# Tuning a nanobody against RraB

A glutamate near the end of the target's chain lies at the heart of this site, on a strand it shares with an aspartate, a glycine and a tryptophan. The target is the ribonuclease E inhibitor RraB from Chitinophaga, possibly a single domain of it, and the binder is a 125-residue nanobody. All structures and binding changes here are computed, and none is confirmed by measurement.

Target: MTEKEVLIKKVVNEQLENIDGIISILGKKGKTEGSELLLLFYFFSSEENKLKVLENRLLNLGFTEEDLYEDEGDFSLDIEYETRFSKKSIVDIITTVSTLCVELDVEFDGWEAEV

Starting nanobody: QVQLVESGGGSVQAGGSLRLSCAASGQPIKLRVYGWFRQAPGKEREGVAALWLNYGEEYYADSVKGRFTVSLDNAKNTVYLQMNSLKPEDTALYYCAAVRHGFNILSVDTRRTYWGQGTQVTVSA

In silico complex, binder last:
Amino acid sequence: MTEKEVLIKKVVNEQLENIDGIISILGKKGKTEGSELLLLFYFFSSEENKLKVLENRLLNLGFTEEDLYEDEGDFSLDIEYETRFSKKSIVDIITTVSTLCVELDVEFDGWEAEV
Amino acid sequence: QVQLVESGGGSVQAGGSLRLSCAASGQPIKLRVYGWFRQAPGKEREGVAALWLNYGEEYYADSVKGRFTVSLDNAKNTVYLQMNSLKPEDTALYYCAAVRHGFNILSVDTRRTYWGQGTQVTVSA
Repeated sequence: MTEKEVLIKKVVNEQLENIDGIISILGKKGKTEGSELLLLFYFFSSEENKLKVLENRLLNLGFTEEDLYEDEGDFSLDIEYETRFSKKSIVDIITTVSTLCVELDVEFDGWEAEV
Repeated sequence: QVQLVESGGGSVQAGGSLRLSCAASGQPIKLRVYGWFRQAPGKEREGVAALWLNYGEEYYADSVKGRFTVSLDNAKNTVYLQMNSLKPEDTALYYCAAVRHGFNILSVDTRRTYWGQGTQVTVSA
């Protein structure tokens, strides 16, 4: 495995650590397989241009409702992705996002599903 | 900017109770998890409890389950840690933290975390 592949797996593992627990919570909140699901994603960097590149890449992949702003000397990007609820769908998009963050040297702050 | 101010620490006998408060201010606040951490002298900082606001889920370290309860007062933007049945080993400096994502409550990246100054809890035998 290359150095980047190792780092991507690390980021993916971190972002998916509680995935089964989150899926259980979503079920309790009335989300079922195939329901519409809105995923919220959070990123930061000390370099605004890295976030602008990430933003453009995500918009081209169908992400929406981007908000890029300055916070305490860093820059943050908040953005949304609509999908159909399935574990596979969530894992696939988290993997895609994690890969982009490593490629662009952007911190993947976190994600959540809107309930 | 986000500011966290802890209060409620102090000294108590074993078996006693304390309630810690963490008042949050600053806007915008796009915070998803409020957490409590502690650090005893000569030990590494450890996660104690967390509240994930979007999901309404509570998380606890094994060492405090059944004794500590985390809660939120939305009207005051204040997170509480109710600590019951306190033991001498609970003696530590307690920190409030807020994070955008709590994918691992016991391993917090400082660049993504907003911290309070800490409040001392001392439990006498």

Numbering runs sequentially along each chain, without an antibody scheme. That glutamate is the target's Glu112, and the nanobody initially meets it with Arg32, Asn54 and Tyr55. Each variant is made from, and compared with, the best design so far: the working design.

1. What does Y55W/H101W, in CDR2 and CDR3, do? Prediction: the variant is a poorer predicted binder. The binder's Tyr55 packs against target Ile25, Glu112 and Val115 and hydrogen-bonds to the Ala113 backbone, while its His101 bonds to the backbone of target Trp111. With both tryptophans, the model finds no reliable arrangement. Their bulk may not fit, though either could be responsible.

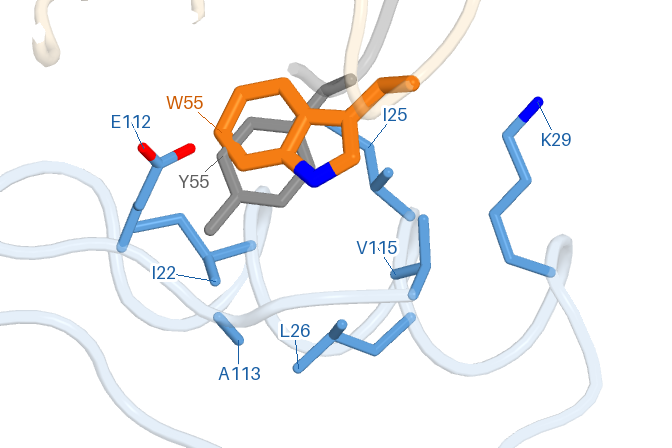
Y55W near target Ile25, Glu112 and Val115, with the old side chain gray, the new one orange and target residues blue. In every panel, a dashed line is a polar contact in that particular model; only those that persist from model to model count as bonds in the text.

2. How does T110A in CDR3 fare? Prediction: it outperforms in silico and becomes the working design. Neither threonine nor alanine holds a steady contact with the target. Elsewhere, binder Ile29 settles against target Asp71, and binder Phe103 loses its backbone hydrogen bond to target Asn18. The effect may be indirect, through loop shape.

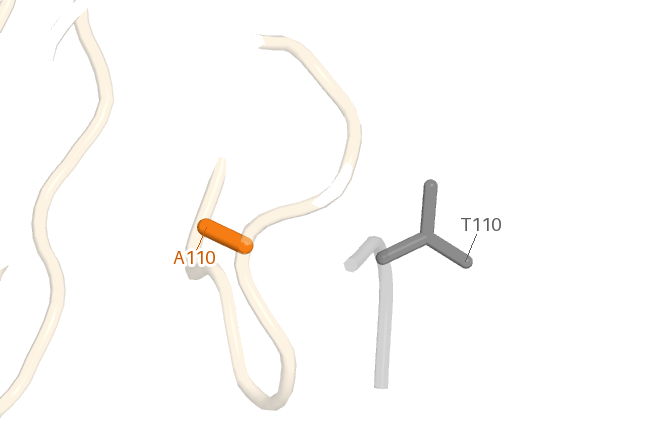
T110A, with the old binder overlaid on the new pose and no target residue close enough to draw.

3. What about R112G/Y114S, also in CDR3? Prediction: the pair is predicted to bind better and is carried forward. Binder Arg112 gives up packing on target Phe44 and a hydrogen bond to Ser76, leaving a glycine that only grazes target Glu72. Ser114 loses the tyrosine's packing on that same glutamate. The nanobody shifts, and its Lys30 gains a salt bridge to target Asp67 and packing on Tyr69, while its Asn54 bonds to target Glu112. Shedding bulk may allow a better seating, but neither edit can claim the credit alone.

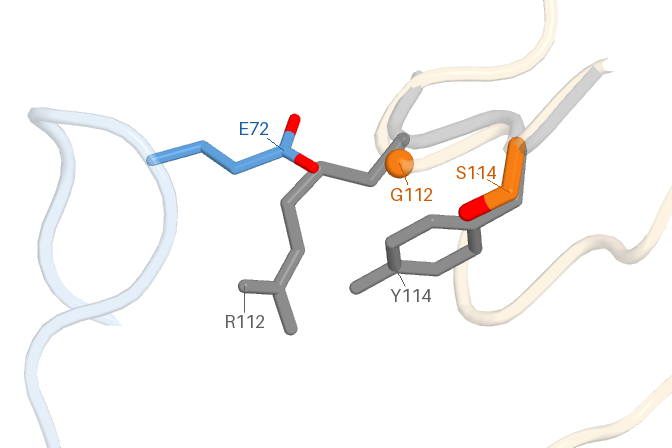
R112G/Y114S near target Glu72, with the old binder overlaid on the new pose.

4. What follows from R32S/R111E, in CDR1 and CDR3? Prediction: a large predicted loss. Both binder arginines form salt bridges with target Asp109. Arg32 also lies against target Tyr42, while Arg111 lies against Phe44 and hydrogen-bonds to Ser76. The variant has no dependable pose, plausibly because it removes positive charge and brings a carboxylate to an acidic surface.

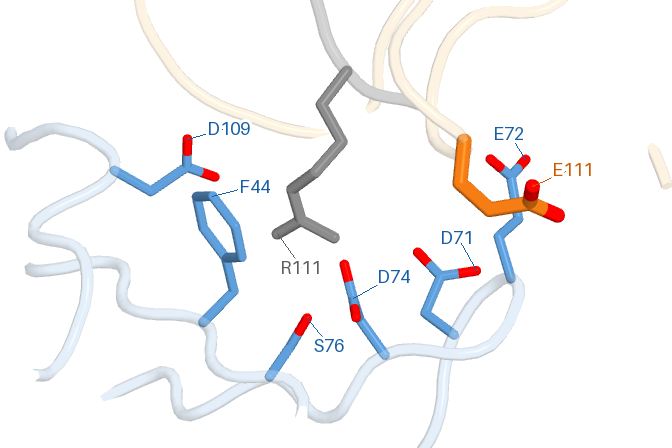
R111E near target Phe44, Ser76 and Asp109, with the variant overlaid on the earlier design's pose.

5. And R111M on its own? Prediction: it is less likely to bind, by the model. Methionine keeps none of the arginine's contacts with target Phe44, Ser76 and Asp109. The pose moves, and binder His101 loses its hydrogen bond to target Asp71. A long, flexible side chain is apparently not enough without the polar tip.

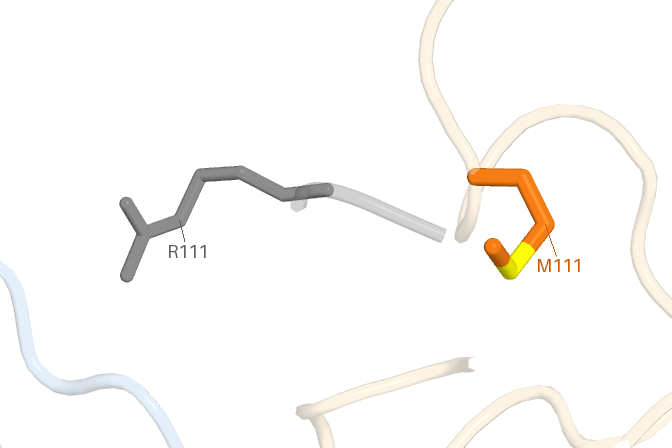
R111M, with the old binder overlaid on the new pose and no target residue near enough to show.

6. Where does R111L/G112D lead? Prediction: it underperforms badly in silico. Leucine cannot reproduce the arginine's salt bridge or hydrogen bond, and aspartate replaces a glycine that skims target Glu72. No convincing complex emerges. Lost attraction and added repulsion may both contribute.

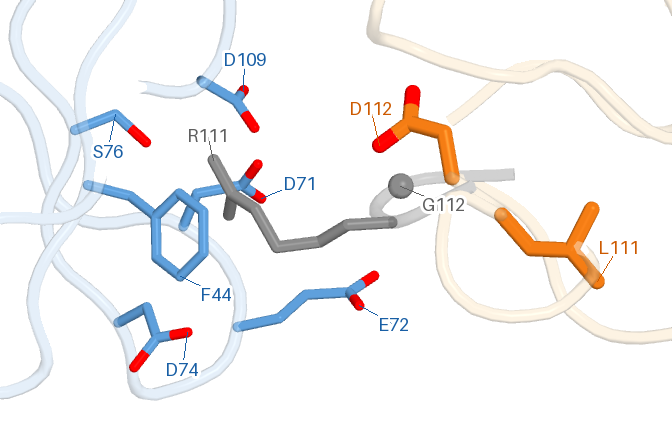
R111L/G112D near target Phe44, Glu72, Asp74, Ser76 and Asp109.

7. How does the CDR3 pair F103G/R111I compare? Prediction: it is predicted to bind worse. Binder position 103 trades ring packing on target Gly110 for a backbone hydrogen bond to Asn18. Ile111, like methionine, makes no lasting contact where arginine reaches target Phe44, Ser76 and Asp109. As the pose shifts, binder Arg100 also loses its salt bridge to target Glu72. Losing Arg111 could suffice to explain the result.

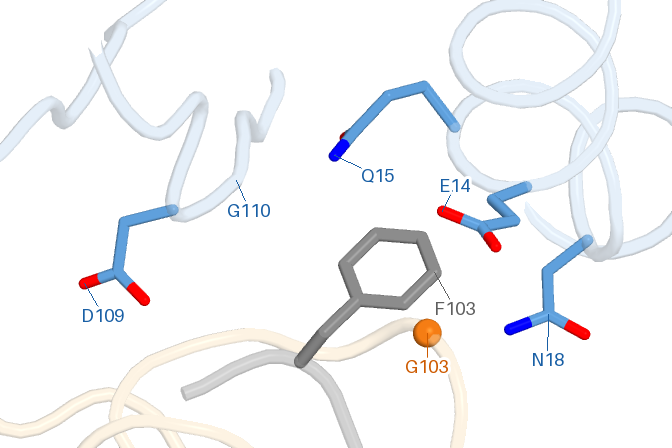
F103G near target Glu14, Asn18 and Gly110.

8. What happens with Y55V/G112N, in CDR2 and CDR3? Prediction: the variant is a much poorer predicted binder, with no trustworthy pose. Binder Tyr55 spans target Ile25 on the helix and Glu112 and Val115 near the chain's end, a gap valine is probably too short to bridge. Asparagine also adds bulk near target Glu72, so the blame cannot be separated.

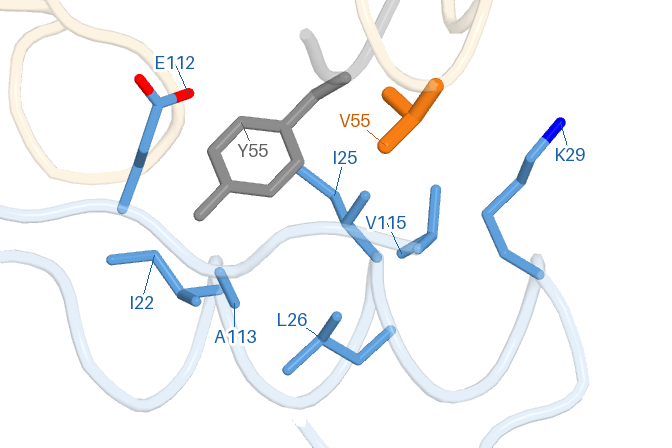
Y55V near target Ile25, Lys29, Glu112 and Val115.

9. What is the effect of N54L/F103Q, in the same loops? Prediction: it is far less likely to bind, by the model. Binder Asn54 hydrogen-bonds to target Glu112 and to the backbone of Ala113 and Val115. Leucine is similar in size but has no polar group, and it keeps only packing on Glu112. Meanwhile, Gln103 merely brushes target Asp109, where phenylalanine rests on Gly110. The missing hydrogen bonds are a likely contributor.

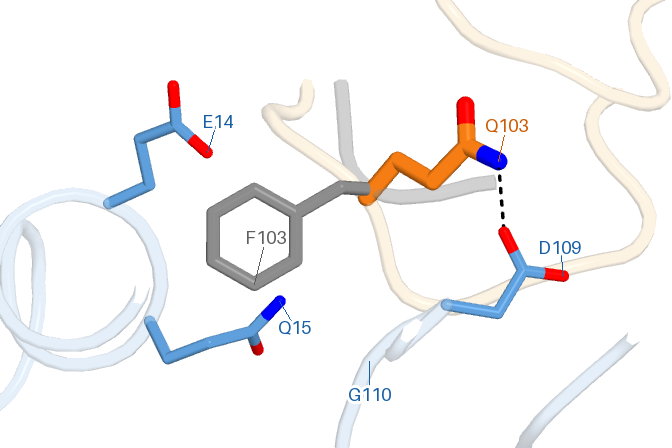
F103Q near target Glu14, Gln15, Asp109 and Gly110.

10. What about R32T/F103T, in CDR1 and CDR3? Prediction: a predicted loss. Binder Thr32 lacks the arginine's salt bridge to target Asp109 and its packing on Tyr42, and only glances off Glu112. Thr103 replaces packing on target Gly110 with faint contacts. Both threonines seem too short for these positions.

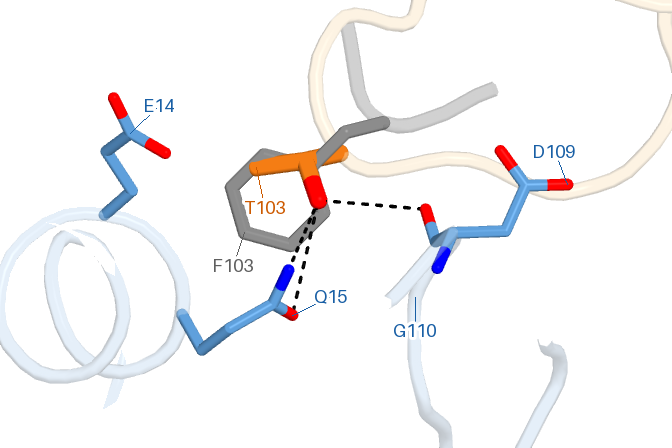
F103T near target Glu14, Gln15, Asp109 and Gly110.

11. How does V108T/T113I in CDR3 turn out? Prediction: it is a better predicted binder and takes over as the working design. Neither position touches the target consistently, before or after. Binder His101 gains packing on target Asp71, which may reflect a resettled loop, but the contacts do not really explain the gain.

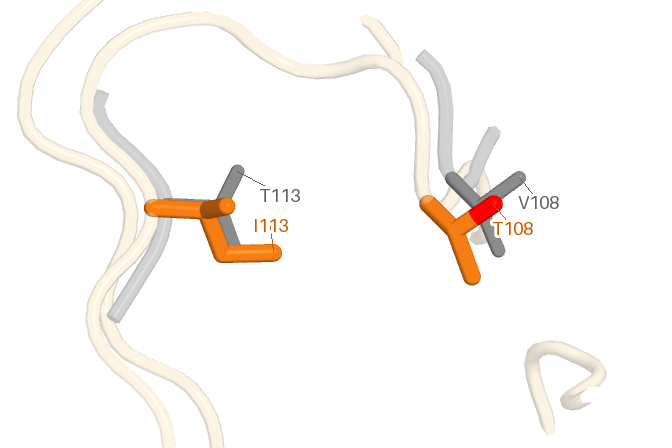
V108T/T113I, with no target residue within drawing range.

12. What does N54K in CDR2 do? Prediction: it is predicted to bind much worse, and the model cannot place it with confidence. Lysine might seem a natural partner for target Glu112, but asparagine also bonds to the backbone of Ala113 and Val115. That geometry probably calls for a short amide, which can both donate and accept hydrogen bonds.

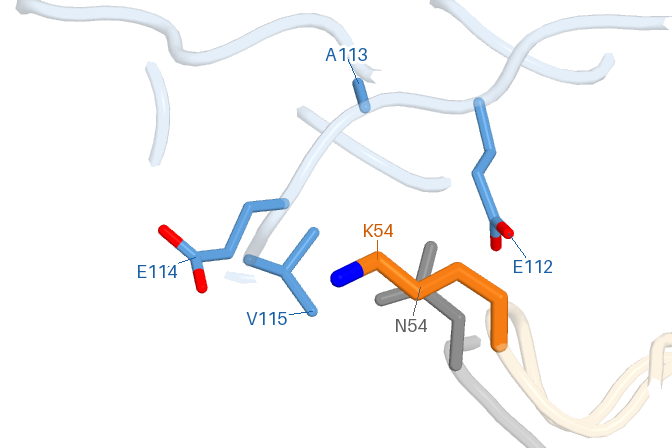
N54K near target Glu112, Ala113, Glu114 and Val115.

13. And F103L in CDR3? Prediction: it performs about the same in silico, so phenylalanine stays. In the working design, binder Phe103 now packs against target Tyr42, Gly110, Trp111 and Glu112, and leucine does likewise. Hydrophobic bulk seems to matter more than aromaticity.

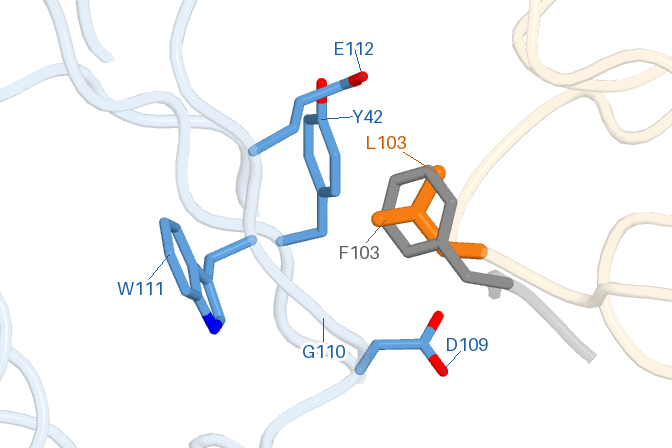
F103L near target Tyr42, Gly110, Trp111 and Glu112.

14. How does the CDR2 pair N54V/E57L fare? Prediction: the predicted loss is large. Binder Leu57 packs on target Ile25, as the glutamate does. Val54 still touches target Glu112 but forfeits the asparagine's hydrogen bonds, and neighboring Tyr55 loses its backbone bond to target Lys29. Given the N54K result, position 54 is the likelier cause.

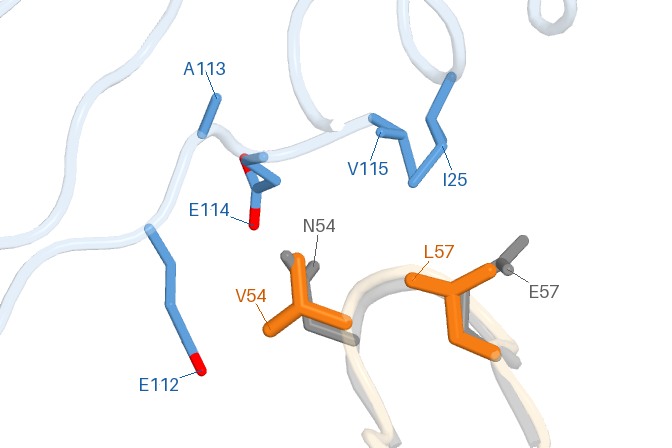
N54V/E57L near target Ile25, Glu112, Ala113 and Val115.

15. What comes of R111K in CDR3? Prediction: it is far less likely to bind, by the model. In the working design, binder Arg111 forms salt bridges with target Asp74 and Asp109 and a hydrogen bond with Ser76. Lysine retains only the packing on Phe44. Since the charge is unchanged, the site appears to need arginine's broad guanidinium group, which can engage several partners at once.

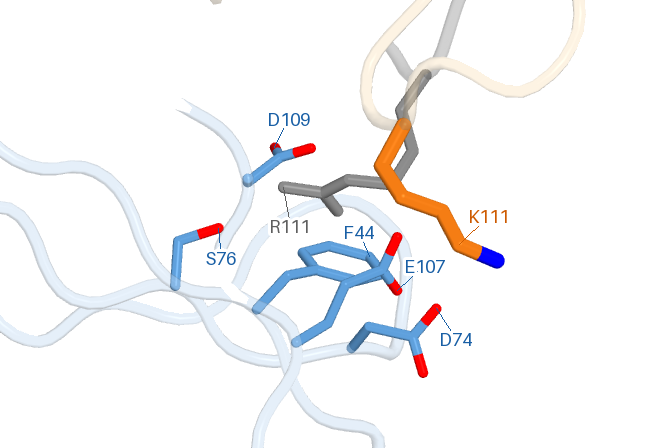
R111K near target Phe44, Asp74, Ser76 and Asp109.

16. What about K30R/F103P, in CDR1 and CDR3? Prediction: it underperforms by a wide margin in silico. Binder Lys30 pairs with target Asp67 and Asp78, whereas arginine holds only Asp78. Pro103 abandons the packing around target Tyr42 and Trp111, just brushing Gln15 and Asp109, and may also distort the loop. Either edit could be at fault.

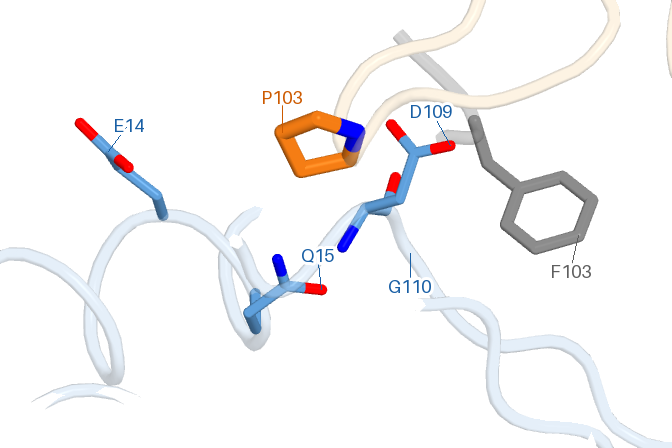
F103P near target Gln15, Asp109 and Gly110, with the old binder overlaid on the new pose.

The best design overall is variant 11, carrying V108T/T110A/R112G/T113I/Y114S. It is predicted to bind far better than the start, with moderate confidence in the modelled interface.

Final nanobody: QVQLVESGGGSVQAGGSLRLSCAASGQPIKLRVYGWFRQAPGKEREGVAALWLNYGEEYYADSVKGRFTVSLDNAKNTVYLQMNSLKPEDTALYYCAAVRHGFNILSTDARGISWGQGTQVTVSA

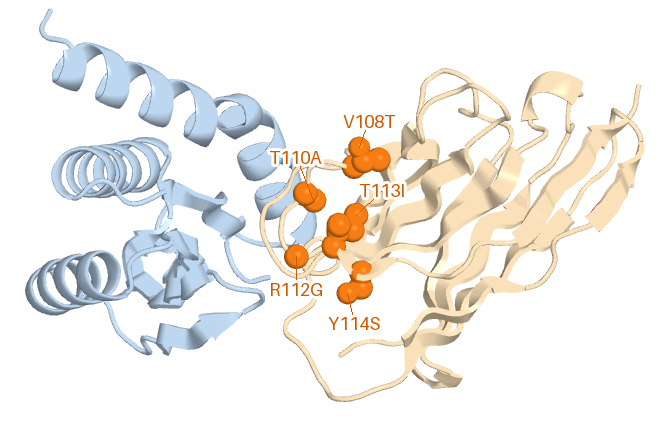
The final complex, with the target pale blue, the binder pale orange and side chains that differ from the start as orange spheres.

For this target, the predictions favor specific polar partners for its acidic surface. The clearest are binder Arg111, reaching target Asp74, Ser76 and Asp109, and binder Asn54, bonding to target Glu112 and the backbone beyond it. Binder position 103 suits a sizeable hydrophobic side chain, phenylalanine or leucine, against target Tyr42 and Trp111. The binder's Lys30 and Arg32 supply salt bridges and its Tyr55 supplies packing, though these are only ever changed alongside other edits. Its Arg100 and His101 engage the region around target Asp71.

The predictions argue against replacing binder Asn54 or Arg111, even with lysine, and, less cleanly, against small or polar residues at 103 or added negative charge in CDR3. The predicted gains all come from CDR3 positions 108, 110 and 112 to 114, where the new side chains make little or no contact and may instead help the rest of the nanobody settle onto the target.